Substitutions in a nanobody aimed at a bacterial stress responsive protein

The target, a bacterial stress responsive protein: MNRRHSMSLPSRLAVLTLLSIALPAGADQAGSGAKTLVLAHDVYFALNDASAEARTKLIAACKKYLSGHEGTVSFAVGTLAGEMSRPVNDRDYDVSLHVYFKDKAAHDTYQEHPRHKQFIAENQANWKKVRVFDSWVETAK

The starting binder, a nanobody: QVQLVESGGGLVQAEGSLRLSCLVSGDGFSKAYLGWYRQAPGKQREFVADISPDGSTKYADSVRGRFTISKDNSKKTLYLQMGSLQPEDTAVYYCRLFEYGIYWGQGTQVTVSS

The two are predicted to dock like this:
Amino acid sequence: MNRRHSMSLPSRLAVLTLLSIALPAGADQAGSGAKTLVLAHDVYFALNDASAEARTKLIAACKKYLSGHEGTVSFAVGTLAGEMSRPVNDRDYDVSLHVYFKDKAAHDTYQEHPRHKQFIAENQANWKKVRVFDSWVETAK
Amino acid sequence: QVQLVESGGGLVQAEGSLRLSCLVSGDGFSKAYLGWYRQAPGKQREFVADISPDGSTKYADSVRGRFTISKDNSKKTLYLQMGSLQPEDTAVYYCRLFEYGIYWGQGTQVTVSS
Repeated sequence: MNRRHSMSLPSRLAVLTLLSIALPAGADQAGSGAKTLVLAHDVYFALNDASAEARTKLIAACKKYLSGHEGTVSFAVGTLAGEMSRPVNDRDYDVSLHVYFKDKAAHDTYQEHPRHKQFIAENQANWKKVRVFDSWVETAK
Repeated sequence: QVQLVESGGGLVQAEGSLRLSCLVSGDGFSKAYLGWYRQAPGKQREFVADISPDGSTKYADSVRGRFTISKDNSKKTLYLQMGSLQPEDTAVYYCRLFEYGIYWGQGTQVTVSS
């Protein structure tokens, strides 16, 4: 087997262009194109009392009750980035929670977990509006 | 669709009493967190009281001991019994339901005269 004739001959890599396409999709490459999908569970809380103290309290509760669940692959919680103010920026929230799960089963276990129920019981009274966006997302490794 | 309609507001003298009602249409009443909130002119909407699905109640410090929240699952009605009313209790009172989403009533005015 002559390896020197490998695809490196793609000098025809005149397809430079394409690189730009990007490789990513991996659609052309069976094994290497496989993507890991995770369930992104993104939650945006608008609060009745939106003071700094109230926001800090909710963030602490999110960390206390909602981090560390089985099958979680990513956890983040924070506040509206007020300086990001383009017309397309949705700014109708005070705290955002981002929990990514390896699969739907992990999310469903989290949803029914006693700690999650306690989180709701202790914090729901200050919620003016809650929006949830659940997405299957690709993660870059 | 969930709709909430408050009633029972009005003008009352200080130290008087009122009972607010919130009739809920749609599903989910017995499994929801149900609450009362109020908004005085020029102020933020503030928590007054709520009742959880298991019947546990919570009150703002300013109303504890004077107000009582309750519900009737068969009538799909949330109540707020307000006693020892003071001028500072003057506000629009709102009913809130939380289960799958958060729903608000239109509000009912309570005015406490001295």

Numbering runs sequentially along each chain, with no antibody scheme. The site centers on a helical stretch of the target (I120, A121, Q124, A125), continuing through loop residue W127 into a strand (K128, K129, V130). The nanobody meets it with its CDR loops and with framework residues: Y37 and F47 lie against target A125, and W104 against target K128.

The structures and the effects on binding are all computational predictions, and none has been measured. Each round alters the parent, meaning the best design so far.

Q: In round 1, binder I102 in CDR3 rests against target W127, K128 and K129. Is I to D at position 102 predicted to improve binding?

A: No, predicted binding is far worse, and the model cannot place the variant reliably. Aspartate might seem a match for lysines, but their long hydrocarbon stems and the tryptophan ring probably call for a nonpolar partner.

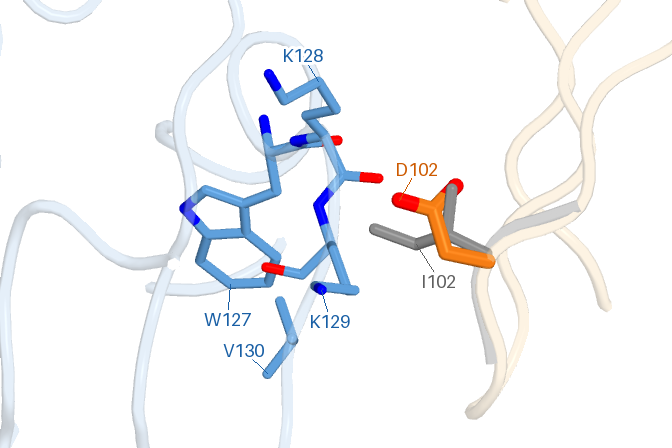
I to D at 102 overlaid on the parent's pose, with the old side chain gray, the new one orange and target W127, K128, K129 and V130 blue. The close-ups each come from a single predicted structure, whose polar contacts are dashed; the discussion ignores those that don't recur across predictions.

Q: In round 2, binder R96 in CDR3 hydrogen bonds to target Q124 and to the backbone of Q124 and W127. Where does R to L at position 96 land relative to the parent?

A: Far below it in the prediction, with no dependable pose. Leucine's side chain cannot donate hydrogen bonds, so those polar target groups presumably lose their partner.

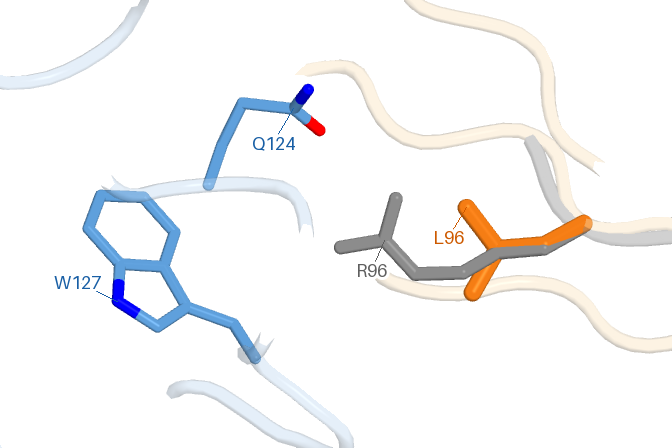
R to L at 96 overlaid on the parent's pose, near target Q124 and W127.

Q: Round 3 pairs Y to W at position 33 with K to L at position 58. Binder Y33 in CDR1 lies against target I120, A121 and Q124, while K58 in CDR2 grazes A121 and A125. Is this bad news for binding?

A: Yes, predicted binding suffers badly, and the placement is uncertain. One substitution enlarges a ring and the other removes a charge, and this round cannot separate their effects.

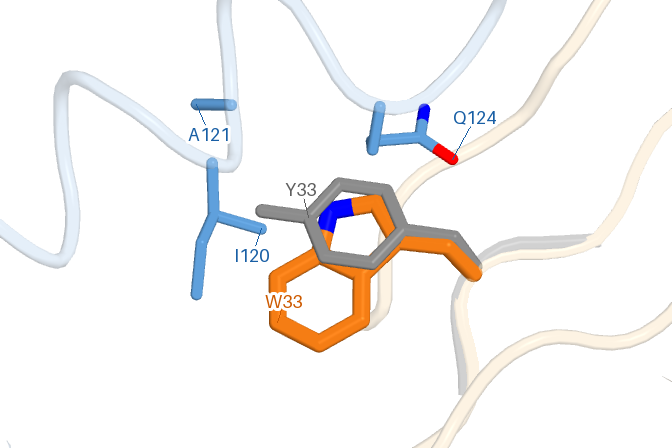
Y to W at 33 overlaid on the parent's pose, near target I120, A121 and Q124.

Q: Round 4 pairs Y to W at position 33, facing the same helix residues, with G to E at position 101, a CDR3 position with no consistent target contact. Is this variant likely to gain or lose affinity?

A: It is predicted to gain, and becomes the parent with both substitutions. Binder W33 covers target A121 and Q124 but no longer I120, and E101 makes no lasting contact. The broad ring may suit that part of the helix, or glutamate may act indirectly on the loop; neither is isolated. Since W33 is tolerated here, suspicion for round 3 shifts toward position 58.

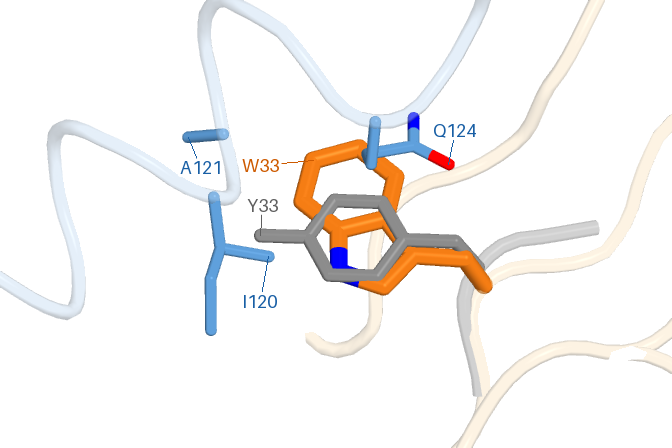
Y to W at 33, with target I120, A121 and Q124.

Q: In round 5, binder I102 still sits against target W127, K128 and K129. Is I to L at position 102 predicted to improve binding?

A: No, the prediction is far worse. Leucine keeps contact with W127 and K128 but loses K129. The two side chains are equal in size and both nonpolar, so isoleucine's branch close to the backbone probably matters to the fit.

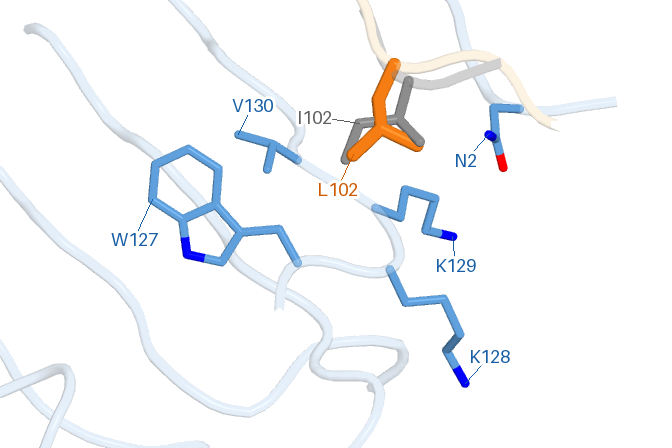
I to L at 102, with target residues including W127, K128, K129 and V130.

Q: Round 6 combines D to E at position 50 with F to M at position 98. Binder D50 in CDR2 hydrogen bonds to target Q124, and F98 in CDR3 leans on Q124 and W127. Where does the variant land?

A: Far below the parent, with no reliable pose predicted. The longer acid may crowd Q124, or flexible methionine may be a poor replacement for a flat ring. Either could be responsible.

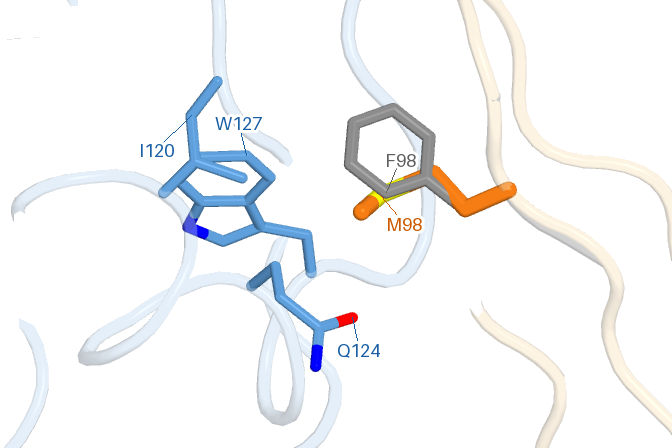
F to M at 98 overlaid on the parent's pose, near target I120, Q124 and W127.

Q: Round 7 tries R to Y at position 96, where the binder's arginine bonds to target Q124 and the W127 backbone. Is that bad news for binding?

A: Yes, predicted binding falls sharply and the model finds no convincing placement. Tyrosine can hydrogen bond, but one hydroxyl on a rigid ring probably cannot reproduce arginine's spread of donors.

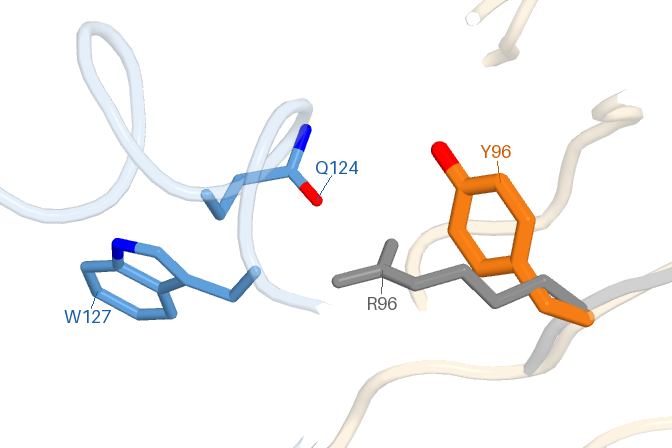
R to Y at 96 overlaid on the parent's pose, near target Q124 and W127.

Q: In round 8, binder K58 only brushes target A121. Is K to M at position 58 likely to gain or lose affinity?

A: It is predicted to lose a great deal, and the pose becomes uncertain. So faint a contact does not explain the loss. Together with round 3, it suggests that a nonpolar residue is unwelcome here.

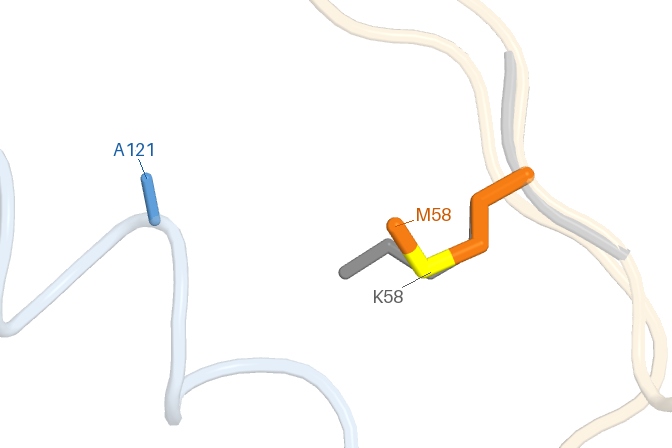
K to M at 58 overlaid on the parent's pose, near target A121.

Q: Round 9 combines D to H at position 50 with R to Y at position 96. Both original binder residues hydrogen bond to target Q124, and R96 also reaches the W127 backbone. Is the pair predicted to improve binding?

A: No, it comes out far worse, without a trustworthy pose. Tyrosine at 96 is already very costly alone, so we learn little about the histidine.

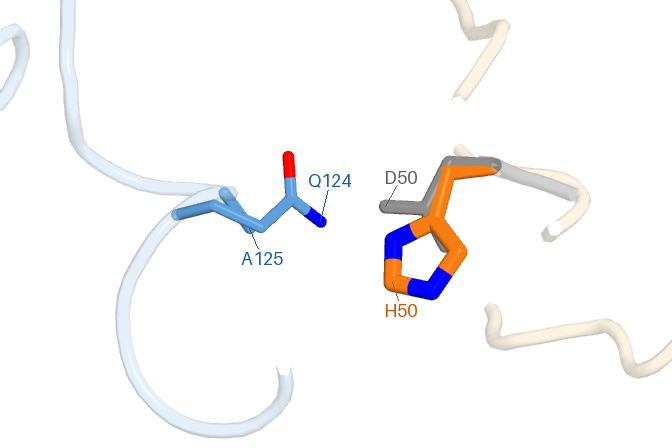
D to H at 50 overlaid on the parent's pose, near target Q124 and A125.

Q: Round 10 makes D to G at position 50, removing the binder side chain that hydrogen bonds to target Q124. Where does this land relative to the parent?

A: Above it in predicted binding, so G50 joins W33 and E101 in the new parent. Glycine has no consistent contact with the target. Burying a charged group means stripping away its water, which may cost more than this hydrogen bond repays. The extra room may also help the helix settle.

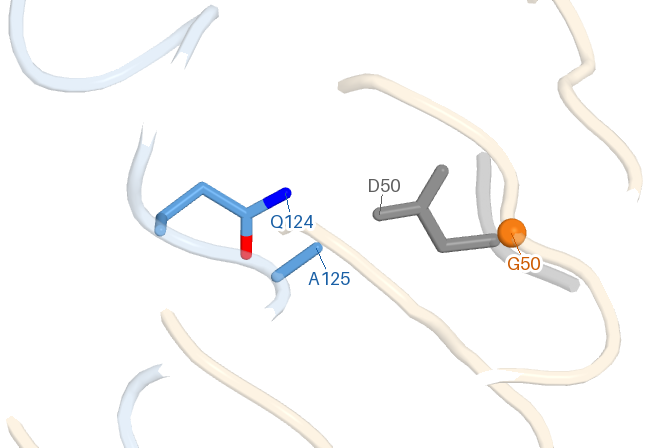
D to G at 50, with target Q124 and A125.

Q: Round 11 combines G to I at position 28 with W to Y at position 33, both in CDR1. Binder G28 has no regular target contact, while W33 covers A121 and Q124. Is this bad news for binding?

A: Yes, predicted binding declines. Tyrosine regains target I120 alongside A121 and Q124, and I28 makes no stable contact. This fits a preference for tryptophan at 33, although losing a flexible glycine could also disturb the loop.

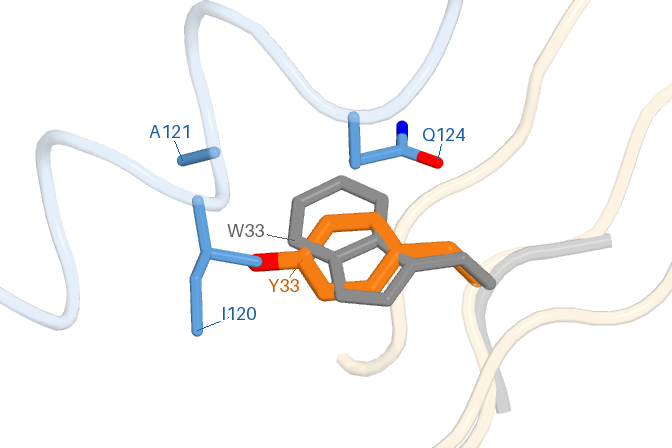
W to Y at 33, with target I120, A121 and Q124.

Q: Round 12 combines W to T at position 33 with I to W at position 102. Binder W33 meets target A121 and Q124, and I102 meets W127, K128 and K129. Is affinity likely to rise or fall?

A: It is predicted to fall steeply, with no settled pose. Threonine may leave the helix uncovered and tryptophan may crowd the strand, but the blame cannot be divided.

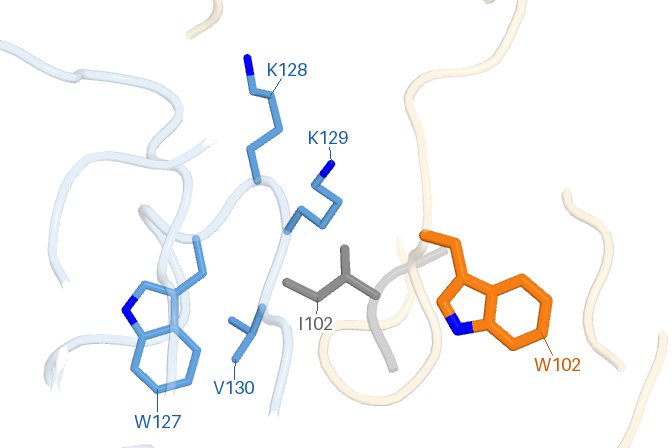
I to W at 102 overlaid on the parent's pose, near target W127, K128, K129 and V130.

Q: Round 13 tries I to L at position 102 in the parent carrying G50, where isoleucine again touches target W127, K128 and K129. Is it predicted to improve binding?

A: No, it is far worse, and this time the model cannot place the binder with confidence. The same result in two parents strengthens the inference that shape matters here.

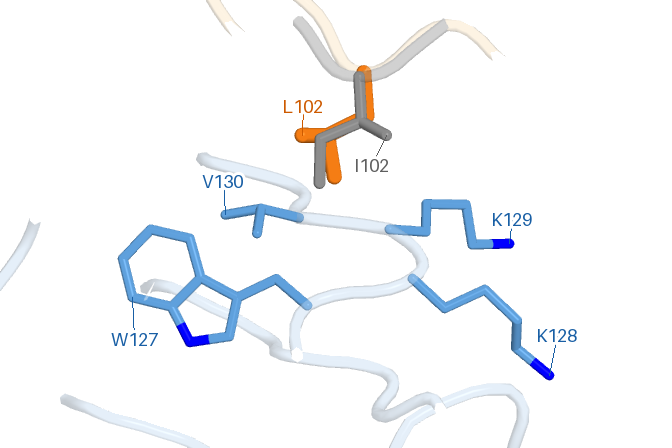
I to L at 102 overlaid on the parent's pose, near target W127, K128, K129 and V130.

Q: Round 14 combines R to D at position 96 with I to Y at position 102. Binder R96 bonds to target Q124 and the W127 backbone, and I102 lies along W127 to K129. Where does the variant land?

A: Far below the parent in the prediction, with its placement unresolved. Aspartate is short and cannot donate hydrogen bonds to backbone oxygens, and tyrosine is bulkier than isoleucine. Either could be enough.

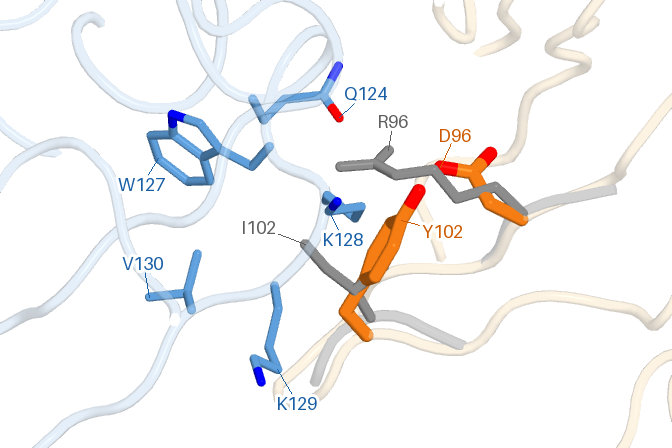
R to D at 96 and I to Y at 102 overlaid on the parent's pose, near target Q124, W127, K128, K129 and V130.

Q: Round 15 combines W to S at position 33 with I to E at position 102, replacing binder contacts with target A121 and Q124 and with W127 to K129. Is that bad news for binding?

A: Yes, predicted binding drops heavily and no reliable pose emerges. Both substitutions trade nonpolar surface for polar groups, a plausible shared cause. As in round 1, the nearby target lysines do not rescue a design with an acid at 102.

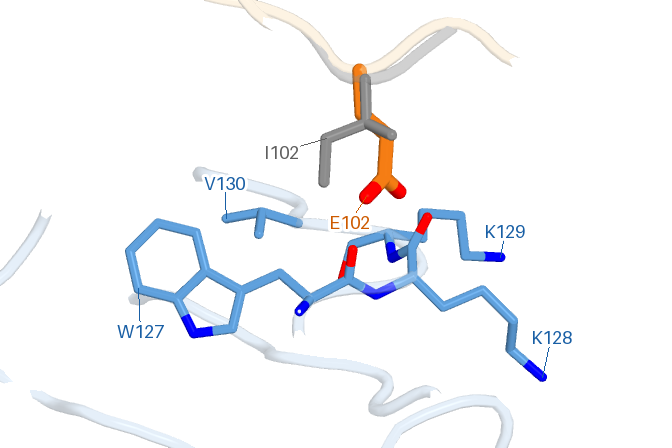
I to E at 102 overlaid on the parent's pose, near target W127, K128, K129 and V130.

Q: Round 16 makes W to R at position 33, where the binder's ring lies on target A121 and Q124. Is it likely to gain or lose affinity?

A: A large loss is predicted, and the pose is in doubt. Arginine is big, but also charged and flexible, so this patch seems to favor an aromatic face over size alone.

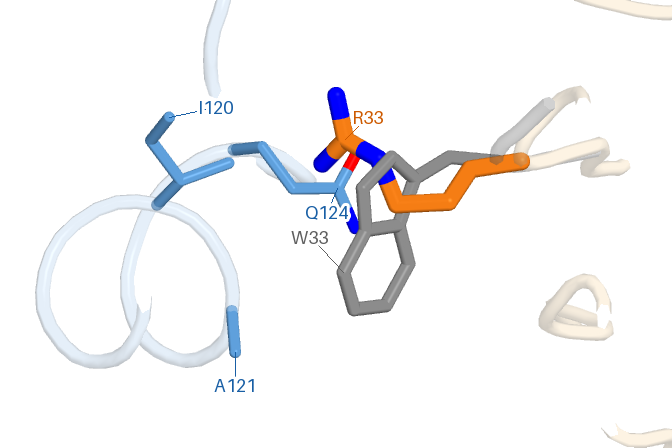
W to R at 33 overlaid on the parent's pose, near target I120, A121 and Q124.

Q: Round 17 tries R to Y at position 96 in the parent carrying G50, where arginine keeps its bonds to target Q124 and the W127 backbone. Is it predicted to improve binding?

A: No, it is far worse, with no credible pose. Removing the aspartate at 50 does not appear to make arginine's hydrogen bonds any more dispensable.

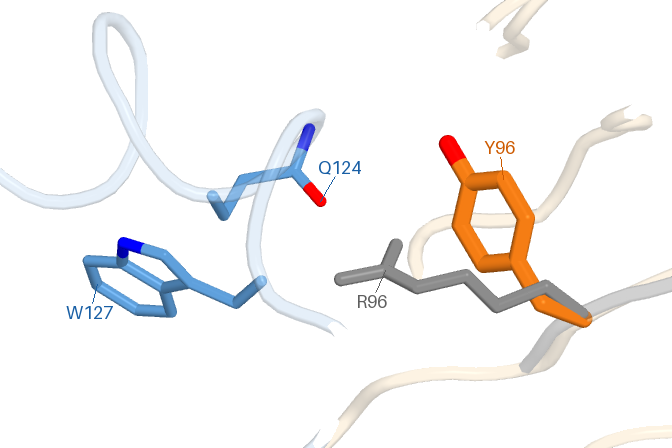
R to Y at 96 overlaid on the parent's pose, near target Q124 and W127.

The best design overall comes from round 10, carrying Y to W at position 33, D to G at position 50 and G to E at position 101. Its predicted binding is far better than the starting design's, though the modelled interface is only moderately confident.

Its sequence: QVQLVESGGGLVQAEGSLRLSCLVSGDGFSKAWLGWYRQAPGKQREFVAGISPDGSTKYADSVRGRFTISKDNSKKTLYLQMGSLQPEDTAVYYCRLFEYEIYWGQGTQVTVSS

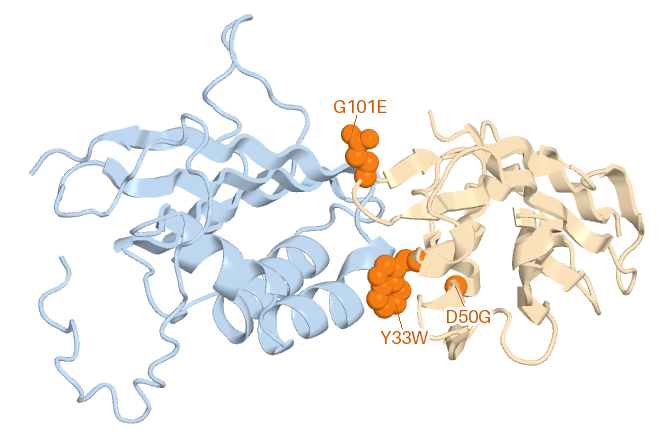
The whole final complex, with the target pale blue, the binder pale orange and side chains that differ from the start as orange spheres.

So what does this target want? The predictions favor arginine at binder position 96, bonding to target Q124 and the W127 backbone, and isoleucine at 102, fitted against W127, K128 and K129. They favor an aromatic ring at 33 over target A121 and Q124, probably tryptophan, and glycine over aspartate at 50. Lysine at 58 is worth keeping despite its faint contact. F98 and E101 belong to the best design, but neither is tested alone.

The framework, never varied here, supplies the rest of the modelled interface. Binder Y37 and F47 lie against target A125, with Y37 bonding to its backbone, and W104 touches N48 and K128 and bonds to the K128 backbone. Binder R45 meets target N48, while Q44 touches D49 and bonds to the A50 backbone.

The predictions argue against replacing R96, putting a nonpolar residue at 58, giving up the ring at 33, or swapping I102 for an acid or even for its close relative leucine.